Student: How does this 67-residue minibinder sit on its target, an ACB domain-containing protein from Ciliophora?

The target sequence is MTIEEKFNKALNFIKEPPKGHPPVELTNQQKLTFYALFQQAKQGQCKGSQPSRLKIIERAKYDAWKALGNLSKEDSMNKYITELTKIAPNWDLPQPKL

The starting binder is QSEESRLMDLMRRILRRYFPDLTDEEIDEMIRENSEFFLRALKHGGAENFMEYLFYFGLTSDGDFYQ

Structure prediction before any mutation:
């Protein structure tokens, strides 16, 4: 399985956990971490200027992405998978029958 | 005083505590920029949990954290 294939499997798990698996509950900080790693994996390094303080959510998302610096797209995919595995250790395992 | 007006006054007081350096005009602009999330956060978390619920609603609503 390529890193891109495993990364896409991880994205799908968070978006739609398998039947019988409880929803993945994320803290606000974890959501920002996953957002940032997804953006870096898809678009590379964060560009543009920091949003206004008046745009509280947009600024937090920018800051989380910007903090990844020059992390490569591949390393961002690996880190996304690693963080998901810490939260849901069995996410990549087949679901048991019965 | 209407419930809506009372909630707006409470929201302004909460935001002034988090952002004491902002002017009243800047606080009102912040409210306009985030109005739906601010009201939901205040109604669900009250003054004490406002910021946590603001991020909860703002980060969950459109799936941005995985797209």
């Amino acid at each position: 399985m390529t890193i891109e294939e495993k990364f896409n499997k991880a994205l799908n798990f968070i978006k739609e956990p398998p039947k019988g698996h409880p929803p993945v509950e994320l803290t606000n900080q974890q959501k920002l971490t996953f957002y940032a790693l997804f953006q870096q994996a898809k678009q590379g390094q964060c560009k543009g200027s920091q949003p206004s303080r008046l745009k509280i959510i947009e600024r937090a998302k920018y800051d989380a992405w910007k903090a990844l610096g020059n992390l490569s797209k591949e390393d961002s995919m690996n880190k996304y998978i690693t963080e998901l595995t810490k939260i849901a250790p069995n996410w990549d395992l087949p679901q048991p029958k019965l | 005083q209407s419930e809506e007006s009372r909630l707006m006054d409470l929201m302004r007081r909460i935001l002034r505590r988090y952002f004491p350096d902002l002017t009243d005009e800047e606080i009102d602009e912040m409210i306009r920029e985030n109005s739906e999330f601010f009201l939901r956060a205040l109604k669900h978390g009250g003054a004490e949990n406002f910021m946590e619920y603001l991020f909860y609603f703002g980060l969950t609503s459109d799936g941005d954290f995985y797209q």

Tutor: All the structures and binding effects we discuss are computed, not measured. The binder's second helix and the loop before it cover target Arg53 to Ile56. Its third helix lays Phe55 against target Asn28, Ile56, Ile57 and Ala60, and its tail reaches target Ile14, Tyr35 and Phe38. This design is our first template, meaning the best design so far, on which each variant is built and against which it is judged.

Student: I wonder how glutamate 29 to lysine with glutamate 52 to lysine affects recognition of the target.

Tutor: Predicted recognition suffers greatly. In the template, binder Glu29 rests on target Leu54, and the backbone of Glu52 hydrogen-bonds to target Asn28. The variant cannot be placed reliably. Reversing both charges may be unwelcome near a surface rich in lysine and arginine.

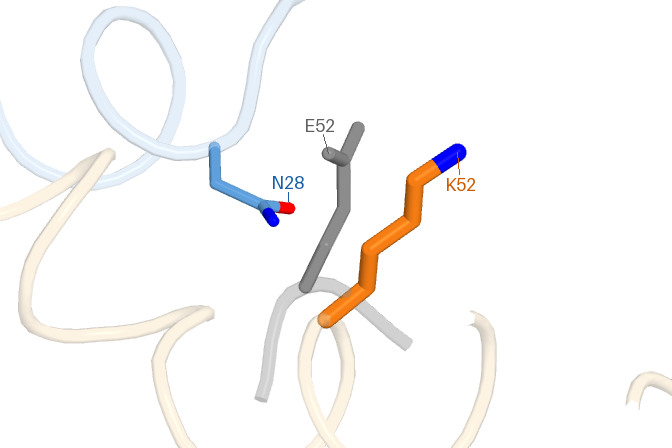
Glutamate 52 to lysine, overlaid on the template's pose, with the old side chain gray, the new one orange and target Asn28 blue. Dashes in these pictures mark polar contacts in a single prediction; only those that persist from model to model count as bonds in the text.

Student: Is the interaction likely to be reinforced by phenylalanine 38 to leucine and phenylalanine 55 to proline?

Tutor: No, it is predicted to be badly undermined. Both original rings touch target Ile56, and no dependable pose emerges without them. Proline also lacks the backbone hydrogen that a helix uses for bonding, so it may distort the binder's third helix.

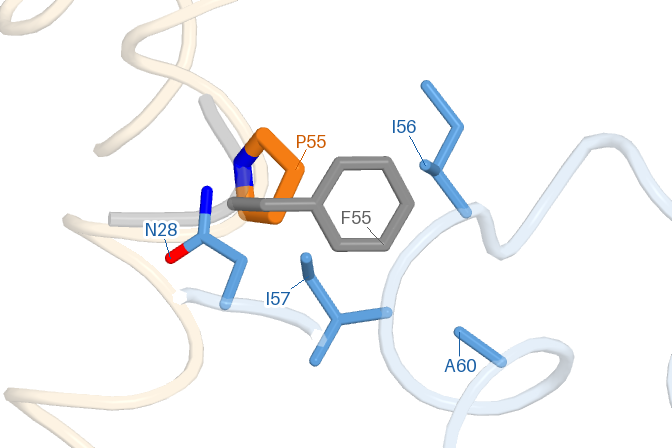
Phenylalanine 55 to proline, with target Asn28, Ile56, Ile57 and Ala60.

Student: Characterise the binding outcome of glutamate 33 to leucine with aspartate 64 to glutamate.

Tutor: Predicted binding is about unchanged, so the template stays. Binder Leu33 keeps the contact with target Lys55 and adds target Leu54. However, the longer Glu64 loses aspartate's salt bridge to target Lys61 and its packing against Tyr35. A gain and a loss may be cancelling.

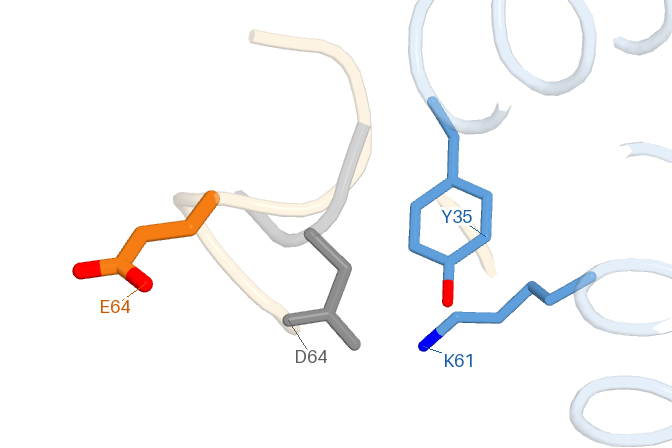
Aspartate 64 to glutamate, with target Tyr35 and Lys61.

Student: Can the variant with serine 61 to leucine and tyrosine 66 to histidine out-bind the template?

Tutor: Yes, it is predicted to, and it becomes the template. Binder Tyr66 lies against target Ile14 and Lys15, whereas His66 settles against target Phe38 and Tyr80, hydrogen-bonding to Tyr80 and, through its backbone, to Gln39. The backbone of binder Gln67 also bonds to target Lys61. A compact ring with polar nitrogens plausibly suits this aromatic patch. Binder Leu61 makes no lasting contact here, but it could help by favoring the helix.

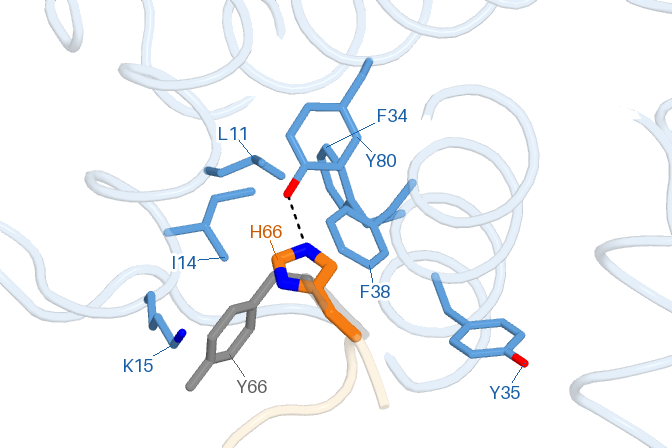
Tyrosine 66 to histidine, with target residues including Ile14, Lys15, Phe38 and Tyr80.

Student: In the model, do tyrosine 56 to glutamate and phenylalanine 65 to tryptophan tighten or loosen the complex?

Tutor: They loosen the modelled complex greatly. Binder Tyr56 makes a backbone hydrogen bond to target Asn28, while Glu56 only brushes that area. Binder Trp65 keeps target Leu26, Lys31 and Phe34 but loses Ile14, and the bond from Gln67 to target Lys61 disappears. The new charge or the bulkier ring may shift the helix and tail.

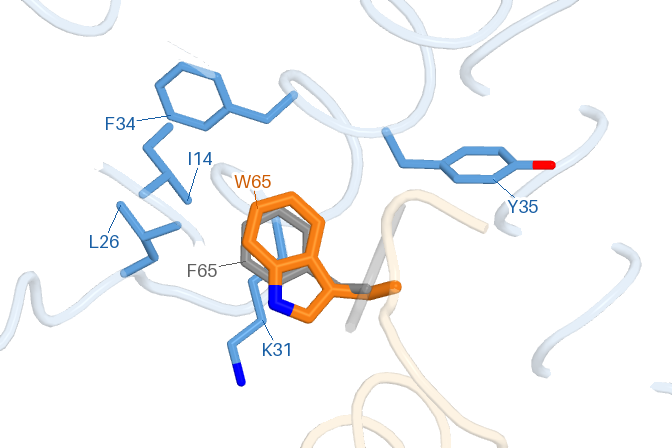
Phenylalanine 65 to tryptophan, with target Ile14, Leu26, Lys31, Phe34 and Tyr35.

Student: Could you tell me whether aspartate 21 to glutamine with glutamate 52 to isoleucine improves affinity?

Tutor: No, predicted affinity drops sharply, and the binder's placement becomes uncertain. Neutral glutamine cannot reproduce the salt bridge from binder Asp21 to target Arg53. Isoleucine, branched close to the backbone, might also disturb the helix where binder Glu52 bonds to target Asn28.

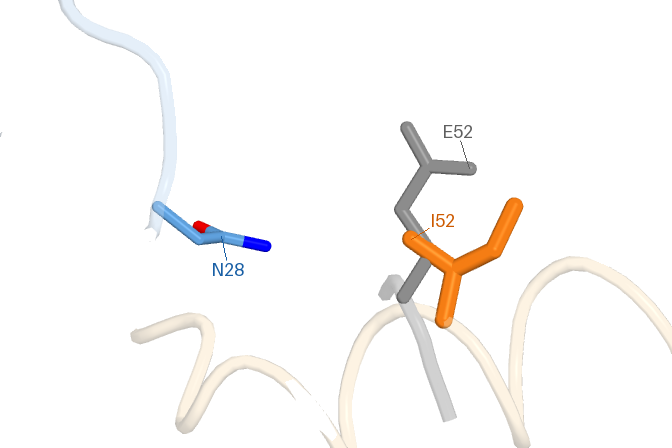
Glutamate 52 to isoleucine, overlaid on the template's pose beside target Asn28.

Student: Help me understand what leucine 59 to phenylalanine and histidine 66 to leucine do to recognition.

Tutor: Recognition suffers severely in the prediction, which offers no trustworthy pose. Binder Leu59 fits among target Asn28, Lys31, Leu32 and Lys61, where a rigid ring may be too large. Leucine at binder position 66 also cannot make histidine's side-chain hydrogen bond to target Tyr80.

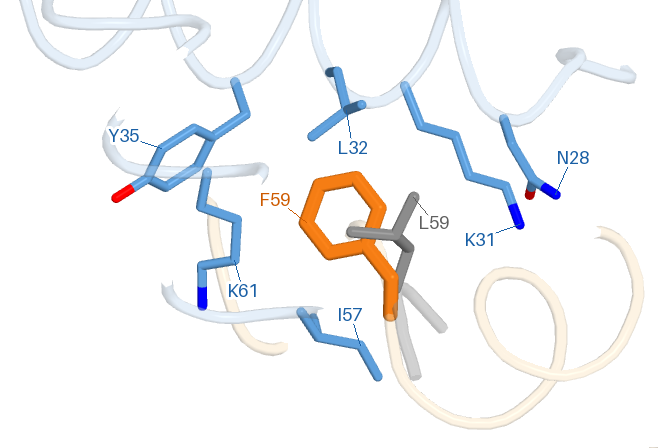
Leucine 59 to phenylalanine, with target residues including Asn28, Lys31, Leu32 and Lys61.

Student: Are phenylalanine 55 to leucine and histidine 66 to tyrosine likely to reinforce the interaction?

Tutor: No, they are expected to undermine it. Binder Leu55 retains target Asn28 but no longer reaches the hydrophobic Ile56, Ile57 and Ala60. Binder Tyr66 leaves target Phe38, Gln39 and Tyr80 for Ile14 and Lys15. Salt bridges form from binder Asp62 and Asp64 to target Lys61, apparently without making up the difference.

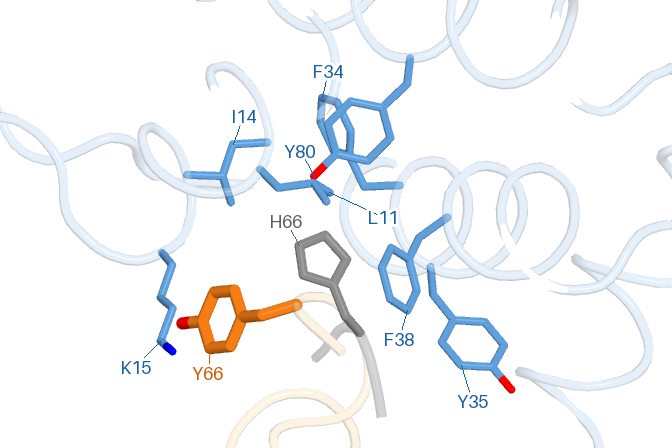
Histidine 66 to tyrosine, with target residues including Ile14, Lys15, Phe38 and Tyr80.

Student: What is the binding outcome of tyrosine 56 to threonine with histidine 66 to tyrosine?

Tutor: Impaired binding is predicted. Binder Thr56 still hydrogen-bonds to target Asn28, but Tyr66 exchanges histidine's contacts for target Lys15 alone, and Gln67 loses its bond to target Lys61. This repeated pattern suggests that histidine suits the tail better, although neither variant changes it alone.

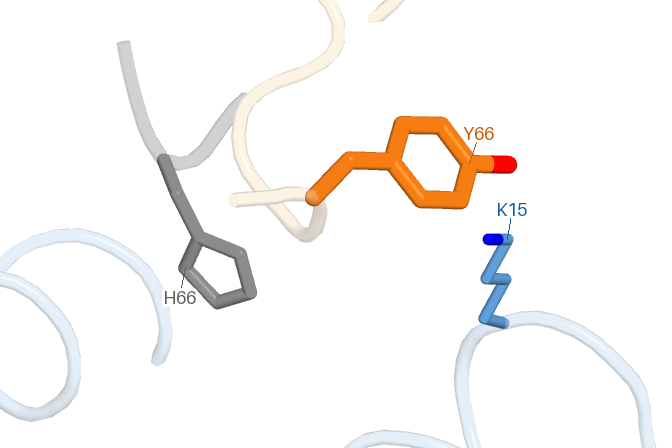
Histidine 66 to tyrosine beside target Lys15, with the template overlaid on the variant's pose.

Student: Do glutamate 33 to tryptophan and phenylalanine 55 to histidine tighten or loosen the modelled complex?

Tutor: They loosen it greatly in the model, leaving no credible arrangement to inspect. In the template, binder Glu33 only grazes target Leu54 and Lys55, while Phe55 covers target Ile56, Ile57 and Ala60. Polar histidine probably matches that greasy surface poorly, though tryptophan's bulk may contribute.

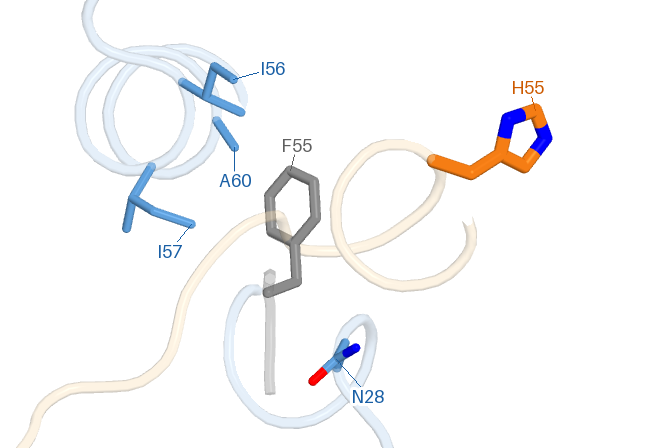
Phenylalanine 55 to histidine, overlaid on the template's pose with target Asn28, Ile56, Ile57 and Ala60.

Student: Tell me whether aspartate 21 to tyrosine and leucine 22 to glutamine improve affinity.

Tutor: No, computed affinity drops steeply. Binder Tyr21 gives up the salt bridge to target Arg53 and finds no stable partner. Binder Gln22 only skims target Arg53 and Leu54, against which leucine packs. This loop seems to benefit from a negative charge beside a hydrophobic side chain.

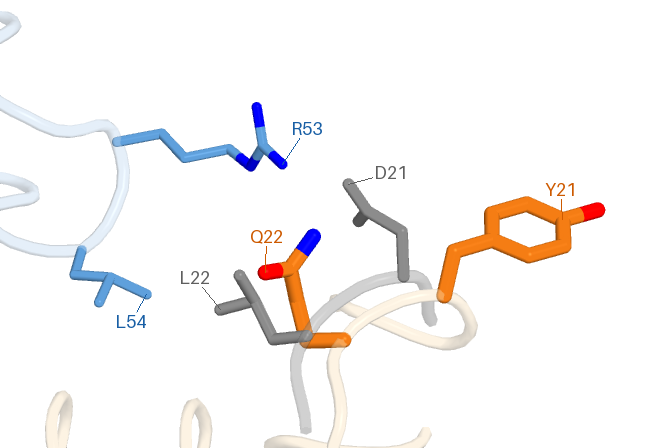
Aspartate 21 to tyrosine and leucine 22 to glutamine, with target Arg53 and Leu54.

Student: Can leucine 54 to valine with aspartate 64 to serine out-bind the template?

Tutor: Yes, according to the prediction, and both replacements carry forward. The local contacts do not explain why: binder Val54 largely withdraws from target Ile56 and Ile57, and Ser64 loses the salt bridge that Asp64 makes to target Lys15 in the outgoing template. Elsewhere, binder Asn34 gains packing and a hydrogen bond with target Ile56, and Glu33 meets target Lys55, though His66 loses its packing against target Tyr80. Smaller side chains may let the binder settle differently.

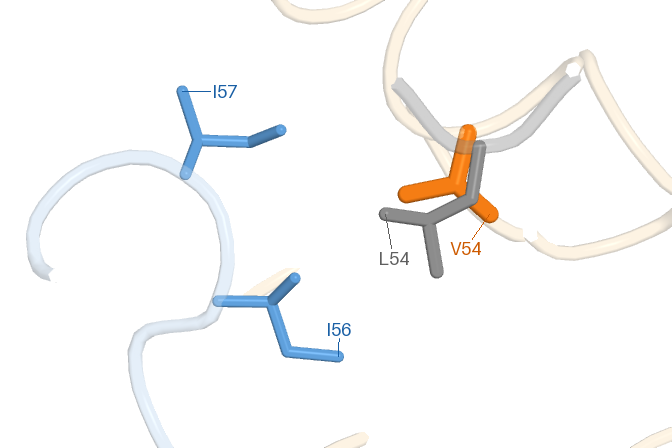
Leucine 54 to valine, with target Ile56 and Ile57.

Student: I wonder how recognition responds to leucine 10 to isoleucine and aspartate 62 to serine.

Tutor: Predicted recognition suffers. Neither position touches the target consistently, before or after, yet binder Asn34 and Met51 both lose their hold on target Ile56. The effect is presumably indirect, perhaps through altered packing or stability of the binder's helices.

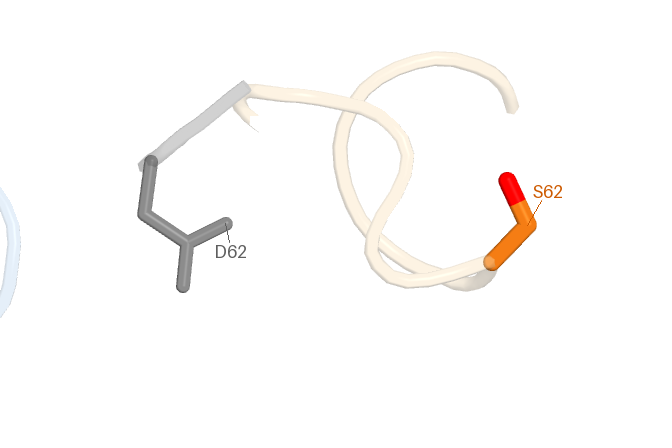
Aspartate 62 to serine, with the template overlaid on the variant's pose and no target residue near enough to draw.

Student: Is the interaction likely to be reinforced by phenylalanine 19 to isoleucine and histidine 66 to tryptophan?

Tutor: No, the prediction has it weakened. Binder Phe19 presses against target Ile56, whereas Ile19 merely grazes target Arg53. Binder His66 has no persistent contact in this template, and Trp66 finds target Lys15, while Glu52 loses a hydrogen bond to target Asn28. Reduced cover over target Ile56 is one plausible cost.

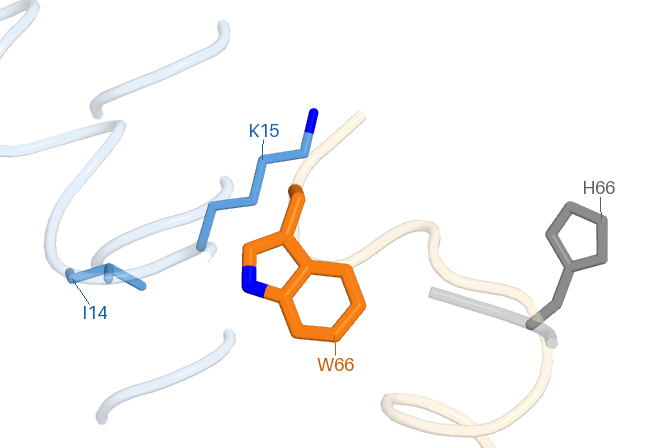
Histidine 66 to tryptophan near target Ile14 and Lys15, with the template overlaid on the variant's pose.

Student: Characterise the outcome of leucine 61 to tyrosine with serine 64 to arginine.

Tutor: Computed binding is essentially unchanged, and the template stays. Here binder Leu61 touches target Ile14 and Leu26, and Ser64 brushes target Tyr35. Neither new side chain holds a steady contact, which suggests that those interactions contribute little.

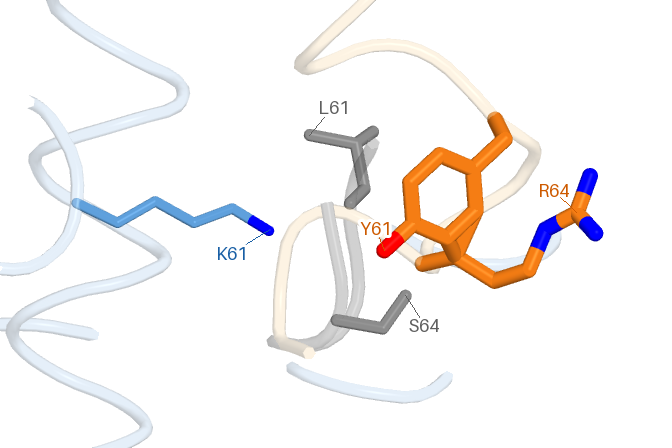
Leucine 61 to tyrosine and serine 64 to arginine near target Lys61, with the template overlaid on the variant's pose.

Student: In the model, is the complex tighter or looser with asparagine 34 to tyrosine and phenylalanine 55 to methionine?

Tutor: The modelled complex is looser. Binder Tyr34 loses asparagine's bond to the backbone of target Leu54, but adds packing against target Lys55 and Ile57 and a hydrogen bond to Glu58. Binder Met55 keeps only target Ile57, while binder Phe19 and Met51 come away from target Ile56. The new contacts apparently cannot repay the lost hydrophobic packing.

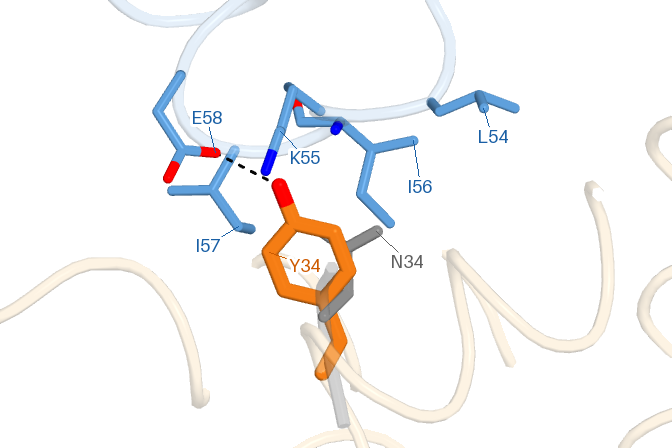
Asparagine 34 to tyrosine, with target Leu54, Lys55, Ile56, Ile57 and Glu58.

Student: Could you say whether glutamate 33 to leucine with phenylalanine 37 to isoleucine improves affinity?

Tutor: Yes, predicted affinity improves, making this the template. Binder Leu33 lies against target Leu54, a hydrophobic match, in place of glutamate's contact with Lys55. Binder Ile37 scarcely reaches target Ile57, which phenylalanine touches. Binder His66 regains target Tyr80, while Asn34 lets go of target Ile56. Since Leu33 brings no clear gain when paired with Glu64, its value may depend on the accompanying changes.

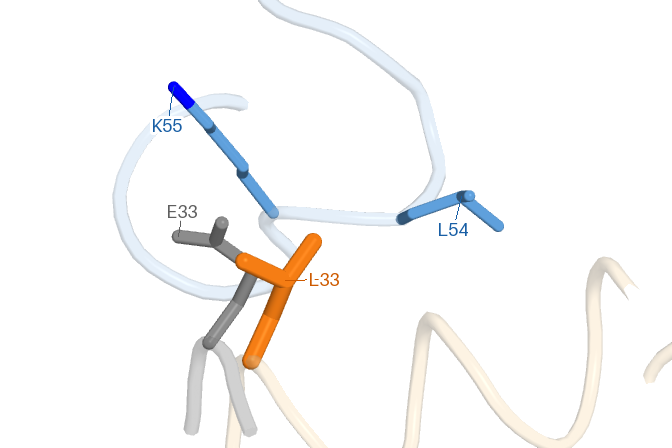
Glutamate 33 to leucine, with target Leu54 and Lys55.

Student: Which design is best overall?

Tutor: This last template, which has a confidently modelled interface and is predicted to bind far better than the start. It carries Leu33, Ile37, Val54, Leu61, Ser64 and His66.

Its sequence is QSEESRLMDLMRRILRRYFPDLTDEEIDEMIRLNSEIFLRALKHGGAENFMEYVFYFGLTLDGSFHQ

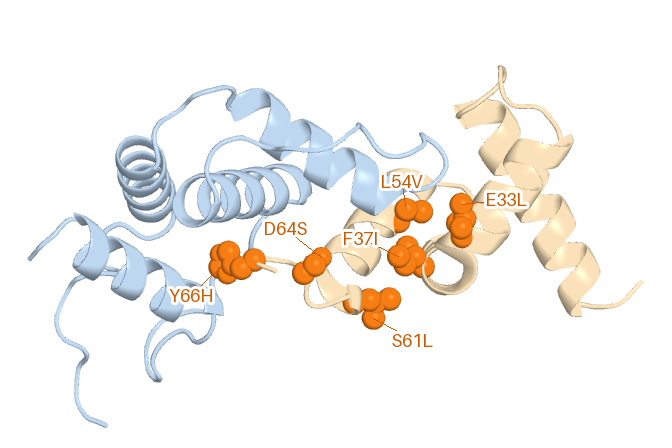
The whole final complex, with the target pale blue, the binder pale orange and side chains that differ from the start as orange spheres.

Student: What does this target want from a binder?

Tutor: The predictions favor hydrophobic cover over target Leu54 and Ile56, supplied by binder Phe19, Leu22, Met30, Leu33, Phe38 and Met51. They favor phenylalanine at binder position 55, spanning target Asn28, Ile56, Ile57 and Ala60, and leucine at 59, beside target Lys31 and Leu32.

Around that core, they favor an acidic residue at binder position 21 for target Arg53, and hydrogen bonds from the third helix to target Asn28 and Lys31. In the tail, they favor Phe65 against target Ile14, Leu26 and Phe34, and a small polar ring, His66, against target Phe38 and Tyr80. Binder positions 61 and 64 appear tolerant, and 37 and 54 accept smaller hydrophobic side chains.

Because the replacements come in pairs, each single preference is an inference. Still, the predictions argue against replacing binder Phe55 or His66, removing the charge at 21, putting lysines at both 29 and 52, or assuming that a position without target contacts is free to change.